# Minibinder mutations against a bacterial nucleotidyltransferase

The target is a bacterial nucleotidyltransferase: MKKDPRVYLLHIRDALSCIERYTKKGEASFFSDEKTQDAVIYNLAIIGEAVKKLPKSLREEYASIPWKKIAGMRDVVIHDYDSTEIPKIWNVVHRDLPVLRETIEKLLEEHPSKE

The starting minibinder is: SPAEAAEAYELEFINERFVNLLEEMVDHVEAKGYKPSERFQRFASFFLGLVNSQLERAVARHGTPRLLRLAERLRRLIARYYALVAALPPQ

Modelled complex:
Amino acid sequence: MKKDPRVYLLHIRDALSCIERYTKKGEASFFSDEKTQDAVIYNLAIIGEAVKKLPKSLREEYASIPWKKIAGMRDVVIHDYDSTEIPKIWNVVHRDLPVLRETIEKLLEEHPSKE
Amino acid sequence: SPAEAAEAYELEFINERFVNLLEEMVDHVEAKGYKPSERFQRFASFFLGLVNSQLERAVARHGTPRLLRLAERLRRLIARYYALVAALPPQ
């Protein structure tokens, strides 16, 4: 059965929504709350893993997205969580994820659900 | 039904990816050879628990042999993680 990219797109969108909810109180709140930081890092790892499974042609079509940087977020969880620089996590959330959200929404419109 | 079969198939694939990711995490803890930090242990317990809950819901919804085997694989991974942490020396 050929893999439908919509499944991965939906998982990325859901993880983005979780991160947005956890970070809506802003930067100061994020830096002061380890539980929020952990939940964000978990969802970034989910996004990174799902992005790796998107068809290469989709990633090439939207080359302005830093796909390798985003895919690499899974490595934070796997290799050395304790050395993770929380300001760098915030920078990904603040700078990269809004552009990714916009692209994911466009891709979902281009790959509508079939019933 | 075809729609239910397609959903089950997709749940098998996506959950396998998450279990693989967790296995890589546990493998790395083992390779380092010393007890992970308390913060990492809290995070790992949370992550393992969330994926386990997701997989249990998928099993309850569809119960395919592949989902059942994946759930058993994850249960063994969770047990392996806690046994490993208990046995590793402090840093």
């Amino acid at each position: 059965m050929k893999k439908d990219p919509r499944v991965y797109l939906l998982h990325i969108r859901d993880a983005l929504s979780c991160i947005e909810r956890y970070t809506k109180k802003g930067e100061a709140s994020f830096f002061s709350d380890e539980k929020t930081q952990d939940a964000v890092i978990y969802n970034l790892a989910i996004i990174g893993e799902a992005v790796k499974k998107l068809p290469k042609s989709l990633r090439e079509e939207y080359a302005s997205i830093p796909w390798k940087k985003i895919a690499g977020m899974r490595d934070v969880v796997i290799h050395d969580y304790d050395s993770t620089e929380i300001p760098k996590i915030w920078n990904v959330v603040h700078r990269d994820l809004p552009v990714l959200r916009e692209t994911i929404e466009k891709l979902l419109e281009e790959h509508p659900s079939k019933e | 039904s075809p729609a239910e079969a397609a959903e089950a198939y997709e749940l098998e694939f996506i959950n396998e990816r998450f279990v693989n990711l967790l296995e890589e995490m546990v493998d790395h803890v083992e390779a380092k050879g010393y007890k992970p930090s308390e913060r990492f242990q809290r995070f790992a317990s949370f992550f393992l628990g969330l994926v386990n809950s997701q997989l249990e819901r998928a099993v309850a919804r569809h119960g395919t042999p592949r989902l059942l085997r994946l759930a058993e694989r994850l249960r063994r991974l969770i047990a392996r993680y806690y046994a490993l942490v208990a046995a590793l020396p402090p840093q």

All structures and binding effects here come from computed models of the complex, not from measurements.

## Design 1: p.Glu10Tyr + p.Phe13Glu

In the binder's first helix, Glu10 touches target Val7, and Phe13 touches target Lys3. Will this variant bind worse than the start?

No, it is predicted to bind about equally, so the start remains the current lead. Both new residues touch target Val7, with hydrogen bonds from Tyr10 to target Asp14 and from Glu13 to target Tyr8. These may offset the lost phenylalanine packing.

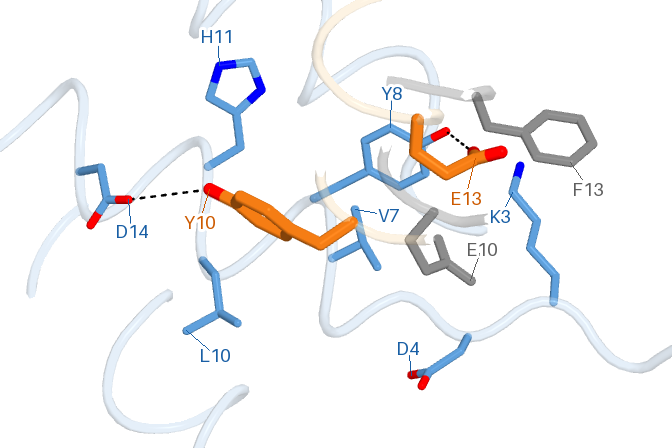
p.Glu10Tyr + p.Phe13Glu (old side chains gray, new orange) near target Lys3, Val7, Tyr8 and Asp14 (blue). Each close-up shows one of several predicted models, with close polar atoms joined by dashes; only those that persist from model to model count as bonds in the text.

## Design 2: p.Leu21His

Binder Leu21, in the first helix, rests against target Glu49, Arg74 and Ile78. How does histidine compare?

Predicted binding is far weaker. His21 hydrogen-bonds to the backbone of target Arg74 and touches Val77 and Ile78, but leaves Glu49. The bond probably cannot repay the cost of burying a polar ring.

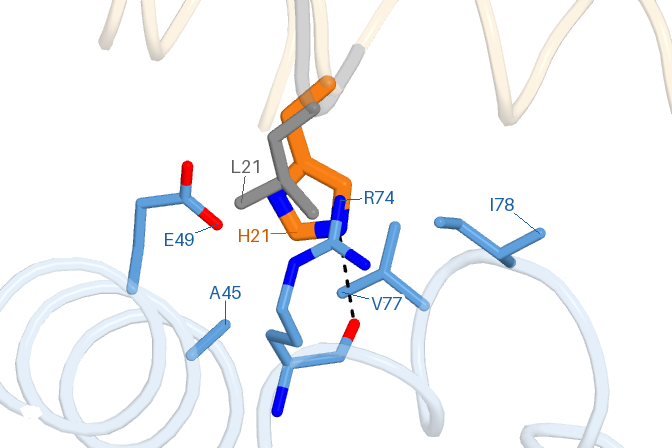
p.Leu21His beside target Glu49, Arg74, Val77 and Ile78.

## Design 3: p.Glu24Trp

One turn along, binder Glu24 forms a salt bridge with target Arg74 and touches Ile78. Is tryptophan affinity-enhancing, affinity-reducing or neutral?

Affinity-reducing, in the model. Trp24 spreads over target Arg74, Asp75, Val77 and Ile78, but the salt bridge goes, and binder Leu21, His28 and Phe40 lose some packing. Bulk seems a poor substitute for the charge pair.

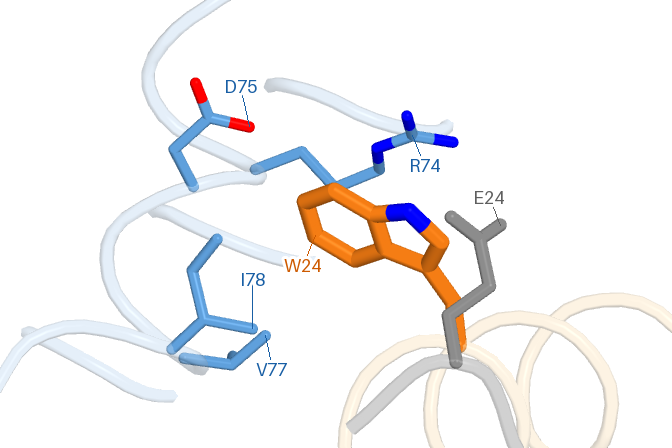
p.Glu24Trp with target Arg74, Asp75, Val77 and Ile78.

## Design 4: p.Ile14His + p.Gln54Ser

Binder Ile14 lies against target Tyr8 and His11, while Gln54, in the binder's second helix, hydrogen-bonds to target Tyr42. What happens when both change?

Predicted binding decreases. His14 keeps only target His11, and Ser54, probably too short, makes no lasting contact. Either loss could be responsible.

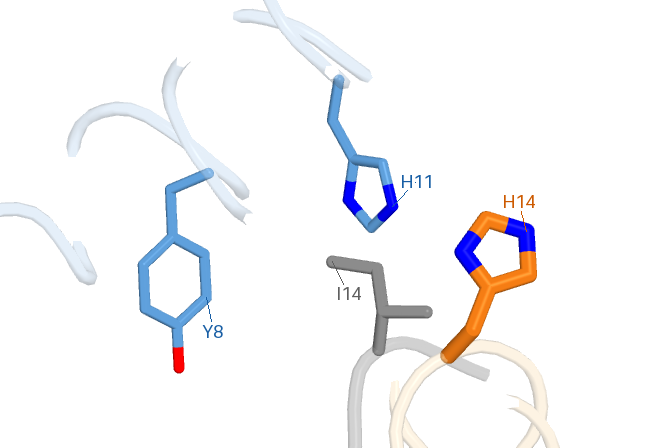
p.Ile14His beside target Tyr8 and His11.

## Design 5: p.Glu10Tyr + p.His28Arg

Binder Glu10 meets target Val7, and binder His28, late in the first helix, meets target Ile78 and His79. Will this pair weaken binding?

No, computed binding is about the same, and neither mutation is kept. Both positions retain their packing and add hydrogen bonds, Tyr10 to target Asp14 and Arg28 to target His79. Competition from water may make those bonds worth little.

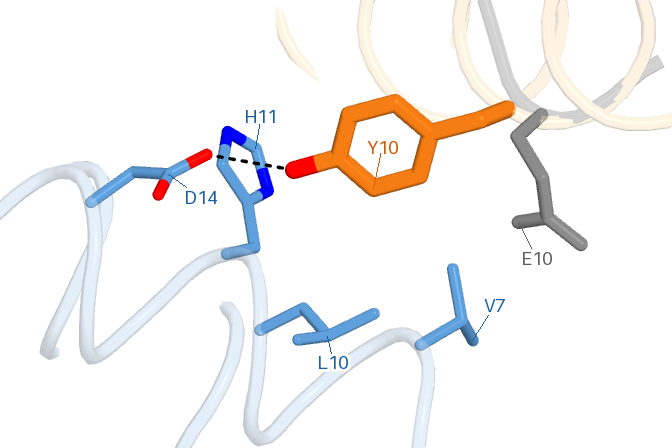
p.Glu10Tyr near target Val7 and Asp14, with the old binder overlaid on the new pose.

## Design 6: p.Leu21Phe + p.Phe47Asp

Binder Leu21 contacts target Glu49, Arg74 and Ile78; Phe47, in the binder's second helix, contacts target Tyr42 and Val77. How does this variant compare with the current lead?

It is predicted to bind far more weakly and cannot be placed reliably on the target. Crowding at 21 or a charge facing hydrophobic surface at 47 could be the cause.

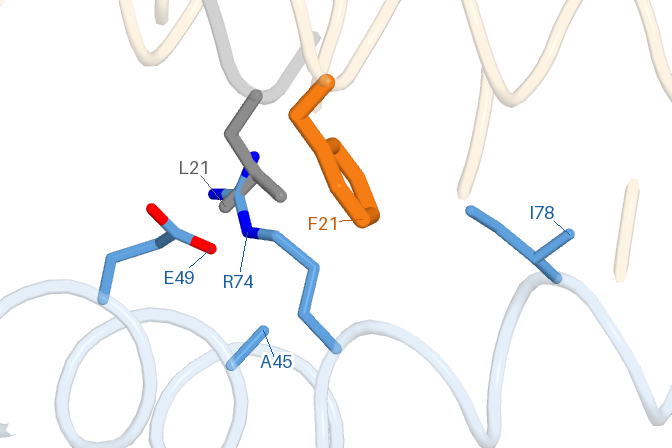
p.Leu21Phe with target Ala45, Glu49, Arg74 and Ile78.

## Design 7: p.Leu21Tyr

Tyrosine replaces the same binder leucine beside target Glu49, Arg74 and Ile78. Does it enhance, reduce or preserve affinity?

It reduces predicted affinity. Tyr21 keeps those partners, reaches target Ala45 and hydrogen-bonds to the Arg74 backbone. However, binder Met25 and Phe47 lose target Val77, suggesting that the ring disturbs neighboring packing.

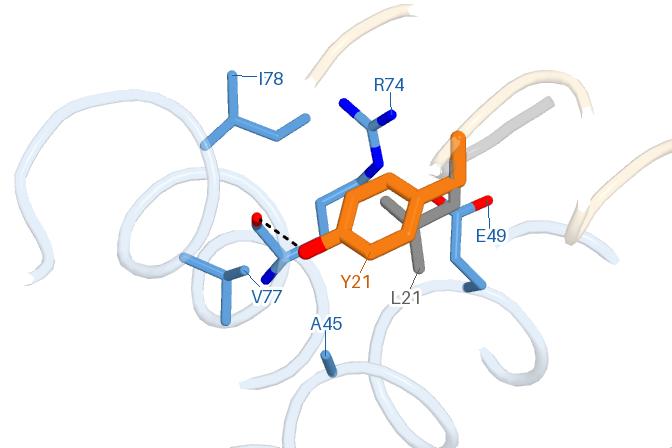
p.Leu21Tyr among target Ala45, Glu49, Arg74, Val77 and Ile78.

## Design 8: p.Tyr9Val + p.Arg39His

Binder Tyr9 has no stable target contact. Arg39, in the binder's second helix, forms salt bridges with target Glu34 and Asp38, hydrogen-bonds to Gln37 and touches Tyr81. What do these mutations do to binding?

Modelled binding falls. His39 retains only target Tyr81. Losing the polar network is the likeliest cause, although Val9 is not tested separately.

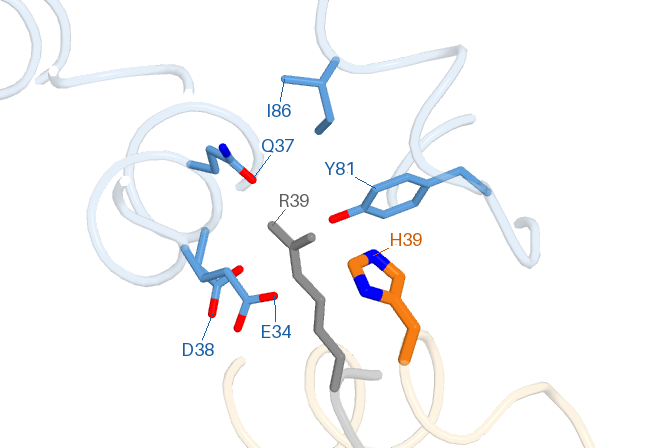
p.Arg39His facing target Glu34, Gln37, Asp38 and Tyr81.

## Design 9: p.Glu10Met + p.Arg39Lys

Binder Glu10 touches target Val7, and binder Arg39 engages target Glu34, Gln37, Asp38 and Tyr81. Is this variant going to bind worse?

Yes, according to the prediction. Met10 still touches target Val7, but Lys39 holds only target Tyr81. The network seems to need arginine's branched group of hydrogen-bond donors as well as its charge, though Met10 may share the blame.

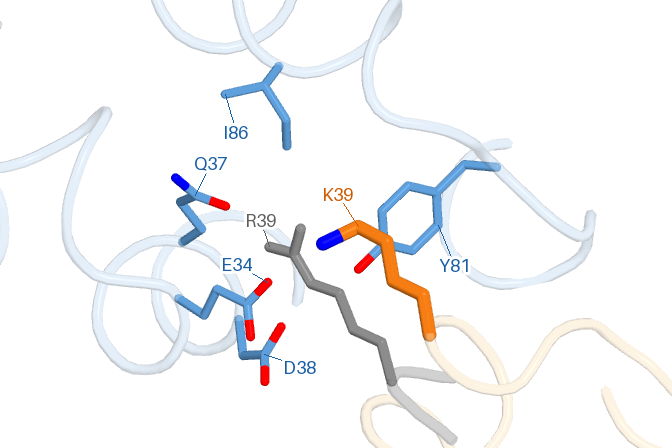
p.Arg39Lys facing target Glu34, Gln37, Asp38 and Tyr81.

## Design 10: p.Leu21His + p.Arg39Phe

Binder Leu21 sits by target Glu49, Arg74 and Ile78, while binder Arg39 pairs with target Glu34 and Asp38. How does the double mutant compare with the current lead?

Expected binding is far weaker, and no trustworthy arrangement of the complex emerges. His21 alone already causes a large predicted loss, so the share of Phe39 is unknown.

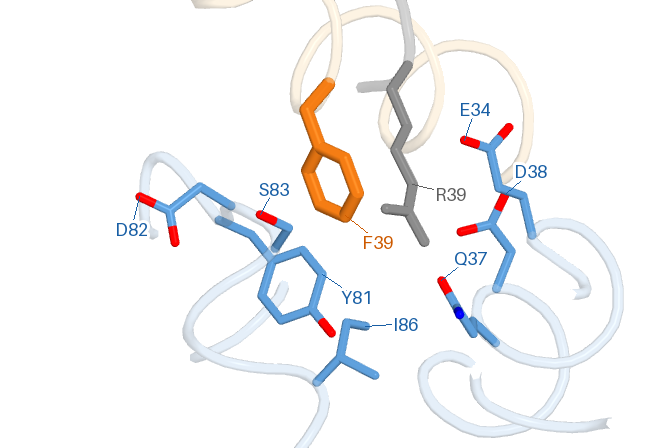
p.Arg39Phe with target Glu34, Gln37, Asp38 and Tyr81.

## Design 11: p.Arg17Asp + p.Leu21Ile

Arg17, in the binder's first helix, forms a salt bridge with target Glu49 but lies against the like-charged Lys53. Binder Leu21 touches target Glu49, Arg74 and Ile78. Is this pair enhancing, reducing or neutral?

Roughly neutral for predicted affinity, so the start still leads. Asp17 pairs with target Lys53 but sits near Glu49, apparently trading one repulsion for another. Ile21 touches only target Glu49, yet seems tolerated in this combination.

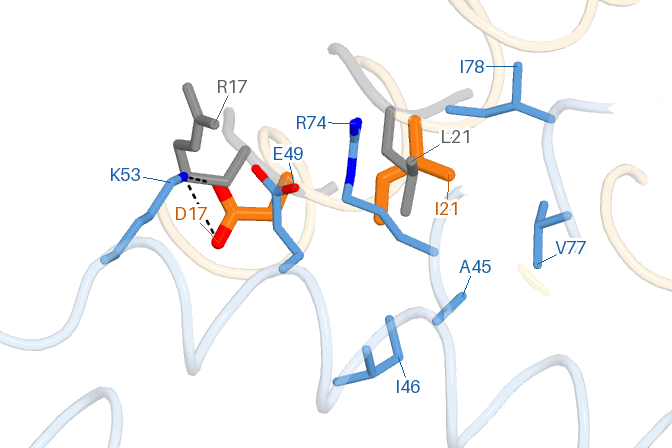
p.Arg17Asp + p.Leu21Ile near target Glu49, Lys53, Arg74 and Ile78.

## Design 12: p.Arg17Gly + p.Val51Ile

Binder Arg17 faces target Glu49 and Lys53, while Val51, in the binder's second helix, grazes target Tyr42. What happens to binding?

It increases greatly in the model, and this design becomes the current lead. Gly17 hardly meets the two charges, and Ile51 has no lasting contact. Binder Leu21 gains target Val77, and binder Phe47 gains target Ala45. Removing arginine may relieve crowding and repulsion, letting the helices settle, but neither mutation is tested alone.

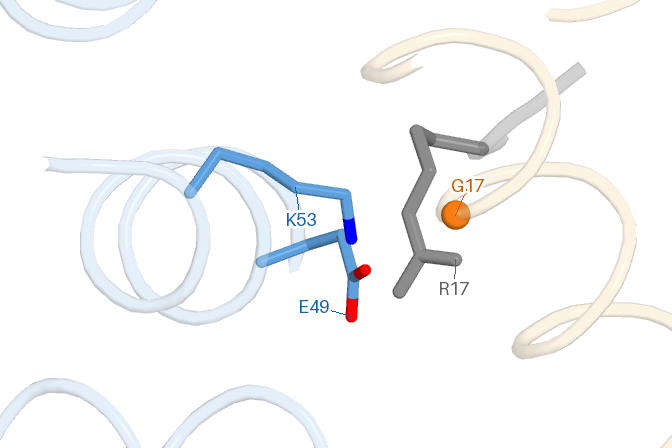
p.Arg17Gly opposite target Glu49 and Lys53.

## Design 13: p.Glu10Tyr

In the current lead, binder Glu10 lies against target Val7 and Tyr8. Will the tyrosine variant bind worse?

Yes, far worse by prediction. Tyr10 keeps both partners, but binder Ile14, Leu21 and Phe47 lose target Ala50, Val77 and Ala45 respectively, while Leu21 regains target Glu49. The new fit may leave less room for a ring that earlier combinations tolerate.

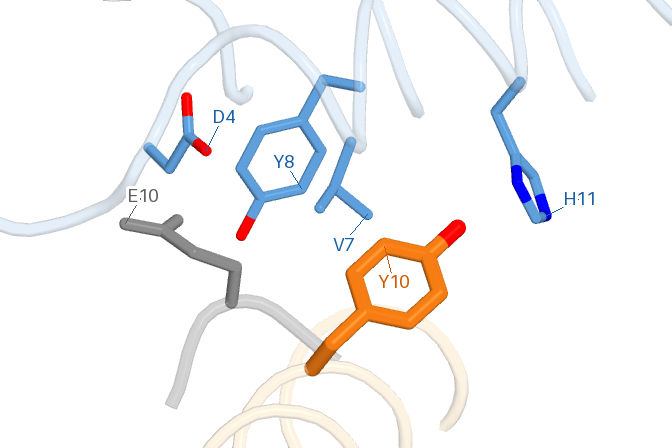
p.Glu10Tyr near target Asp4, Val7, Tyr8 and His11.

## Design 14: p.Phe13Glu + p.Gly17Arg

Binder Phe13 now rests on target Tyr8 and Lys53, and binder Gly17 just brushes target Glu49 and Lys53. How does this variant compare with the current lead?

It is predicted to bind more weakly. Glu13 forms a salt bridge with target Lys53 but loses Tyr8. Arg17 pairs with target Glu49 while pressing against Lys52 and Lys53. Lost aromatic packing and renewed repulsion probably outweigh the salt bridges.

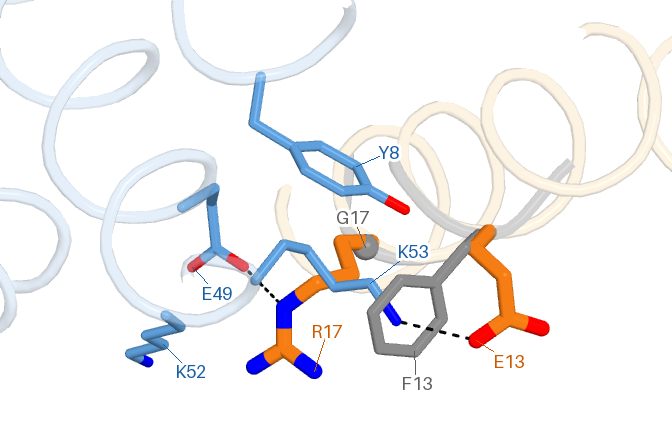
p.Phe13Glu + p.Gly17Arg with target Tyr8, Glu49, Lys52 and Lys53.

## Design 15: p.Ile14Leu

Binder Ile14 nestles against target Tyr8, His11 and Ala50. Is leucine affinity-enhancing, affinity-reducing or neutral?

It is predicted to enhance affinity and joins the current lead. Leu14 has the same partners, and binder Phe18 loses target His11, so the contacts do not explain the gain. Leucine's different branching or greater helix propensity may help.

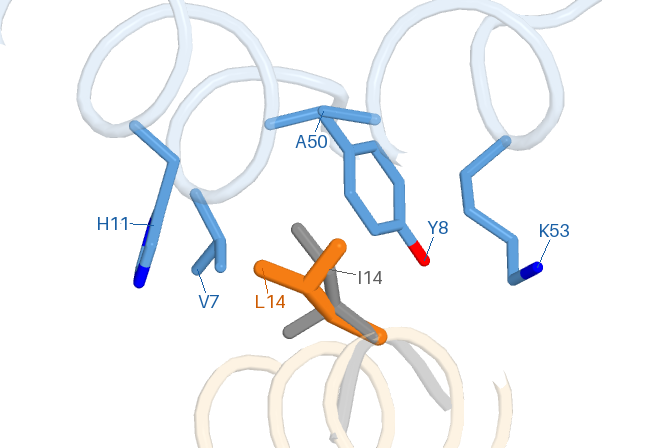
p.Ile14Leu beside target Tyr8, His11 and Ala50.

## Design 16: p.Glu10Tyr + p.Phe13Glu

Binder Glu10 touches target Val7 and Tyr8 and now hydrogen-bonds to the latter. Binder Phe13 lies on target Tyr8 and Lys53. What happens when both are replaced here?

Predicted binding drops sharply, and the current lead stays. Tyr10 bonds to the backbone of target Asp4 instead of Tyr8, and Glu13 trades its packing for a salt bridge with target Lys53. Farther away, binder Met25 loses target Val77 and binder Ser37 loses target Asp82. A pair that is harmless in the start appears to unseat this binder.

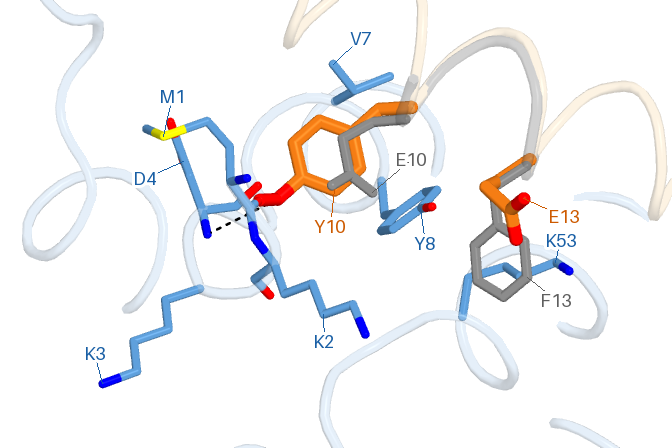
p.Glu10Tyr + p.Phe13Glu near target Asp4, Val7, Tyr8 and Lys53.

## p.Ile14Leu + p.Arg17Gly + p.Val51Ile

The best design overall carries these three mutations and is predicted to bind far better than the start, with a confidently modelled interface: SPAEAAEAYELEFLNEGFVNLLEEMVDHVEAKGYKPSERFQRFASFFLGLINSQLERAVARHGTPRLLRLAERLRRLIARYYALVAALPPQ

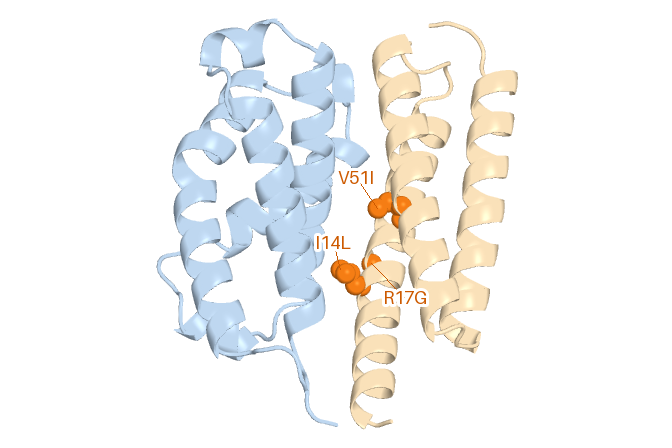
The final complex, with the target pale blue, the binder pale orange and p.Ile14Leu + p.Arg17Gly + p.Val51Ile as orange spheres.

The predictions favor a hydrophobic center: binder Phe18, Leu21, Met25, Phe43 and Phe47 together cover target Tyr42, Ile46, Val77 and Ile78, although only Leu21 among them is mutated alone. Position 21 suits an aliphatic side chain. Around this center, they favor binder Glu24 opposite target Arg74 and binder Arg39 opposite target Glu34 and Asp38. Target Tyr8 is best served by binder Glu10, Phe13 and Leu14, and the mixed charges of target Glu49 and Lys53 by binder Gly17, introduced together with Ile51.

On the binder, the models argue against rings at 21, tryptophan at 24, probably histidine or lysine at 39 and, once Gly17 and Ile51 are present, tyrosine at 10. A new hydrogen bond or salt bridge seldom seems to repay disturbed packing on this target.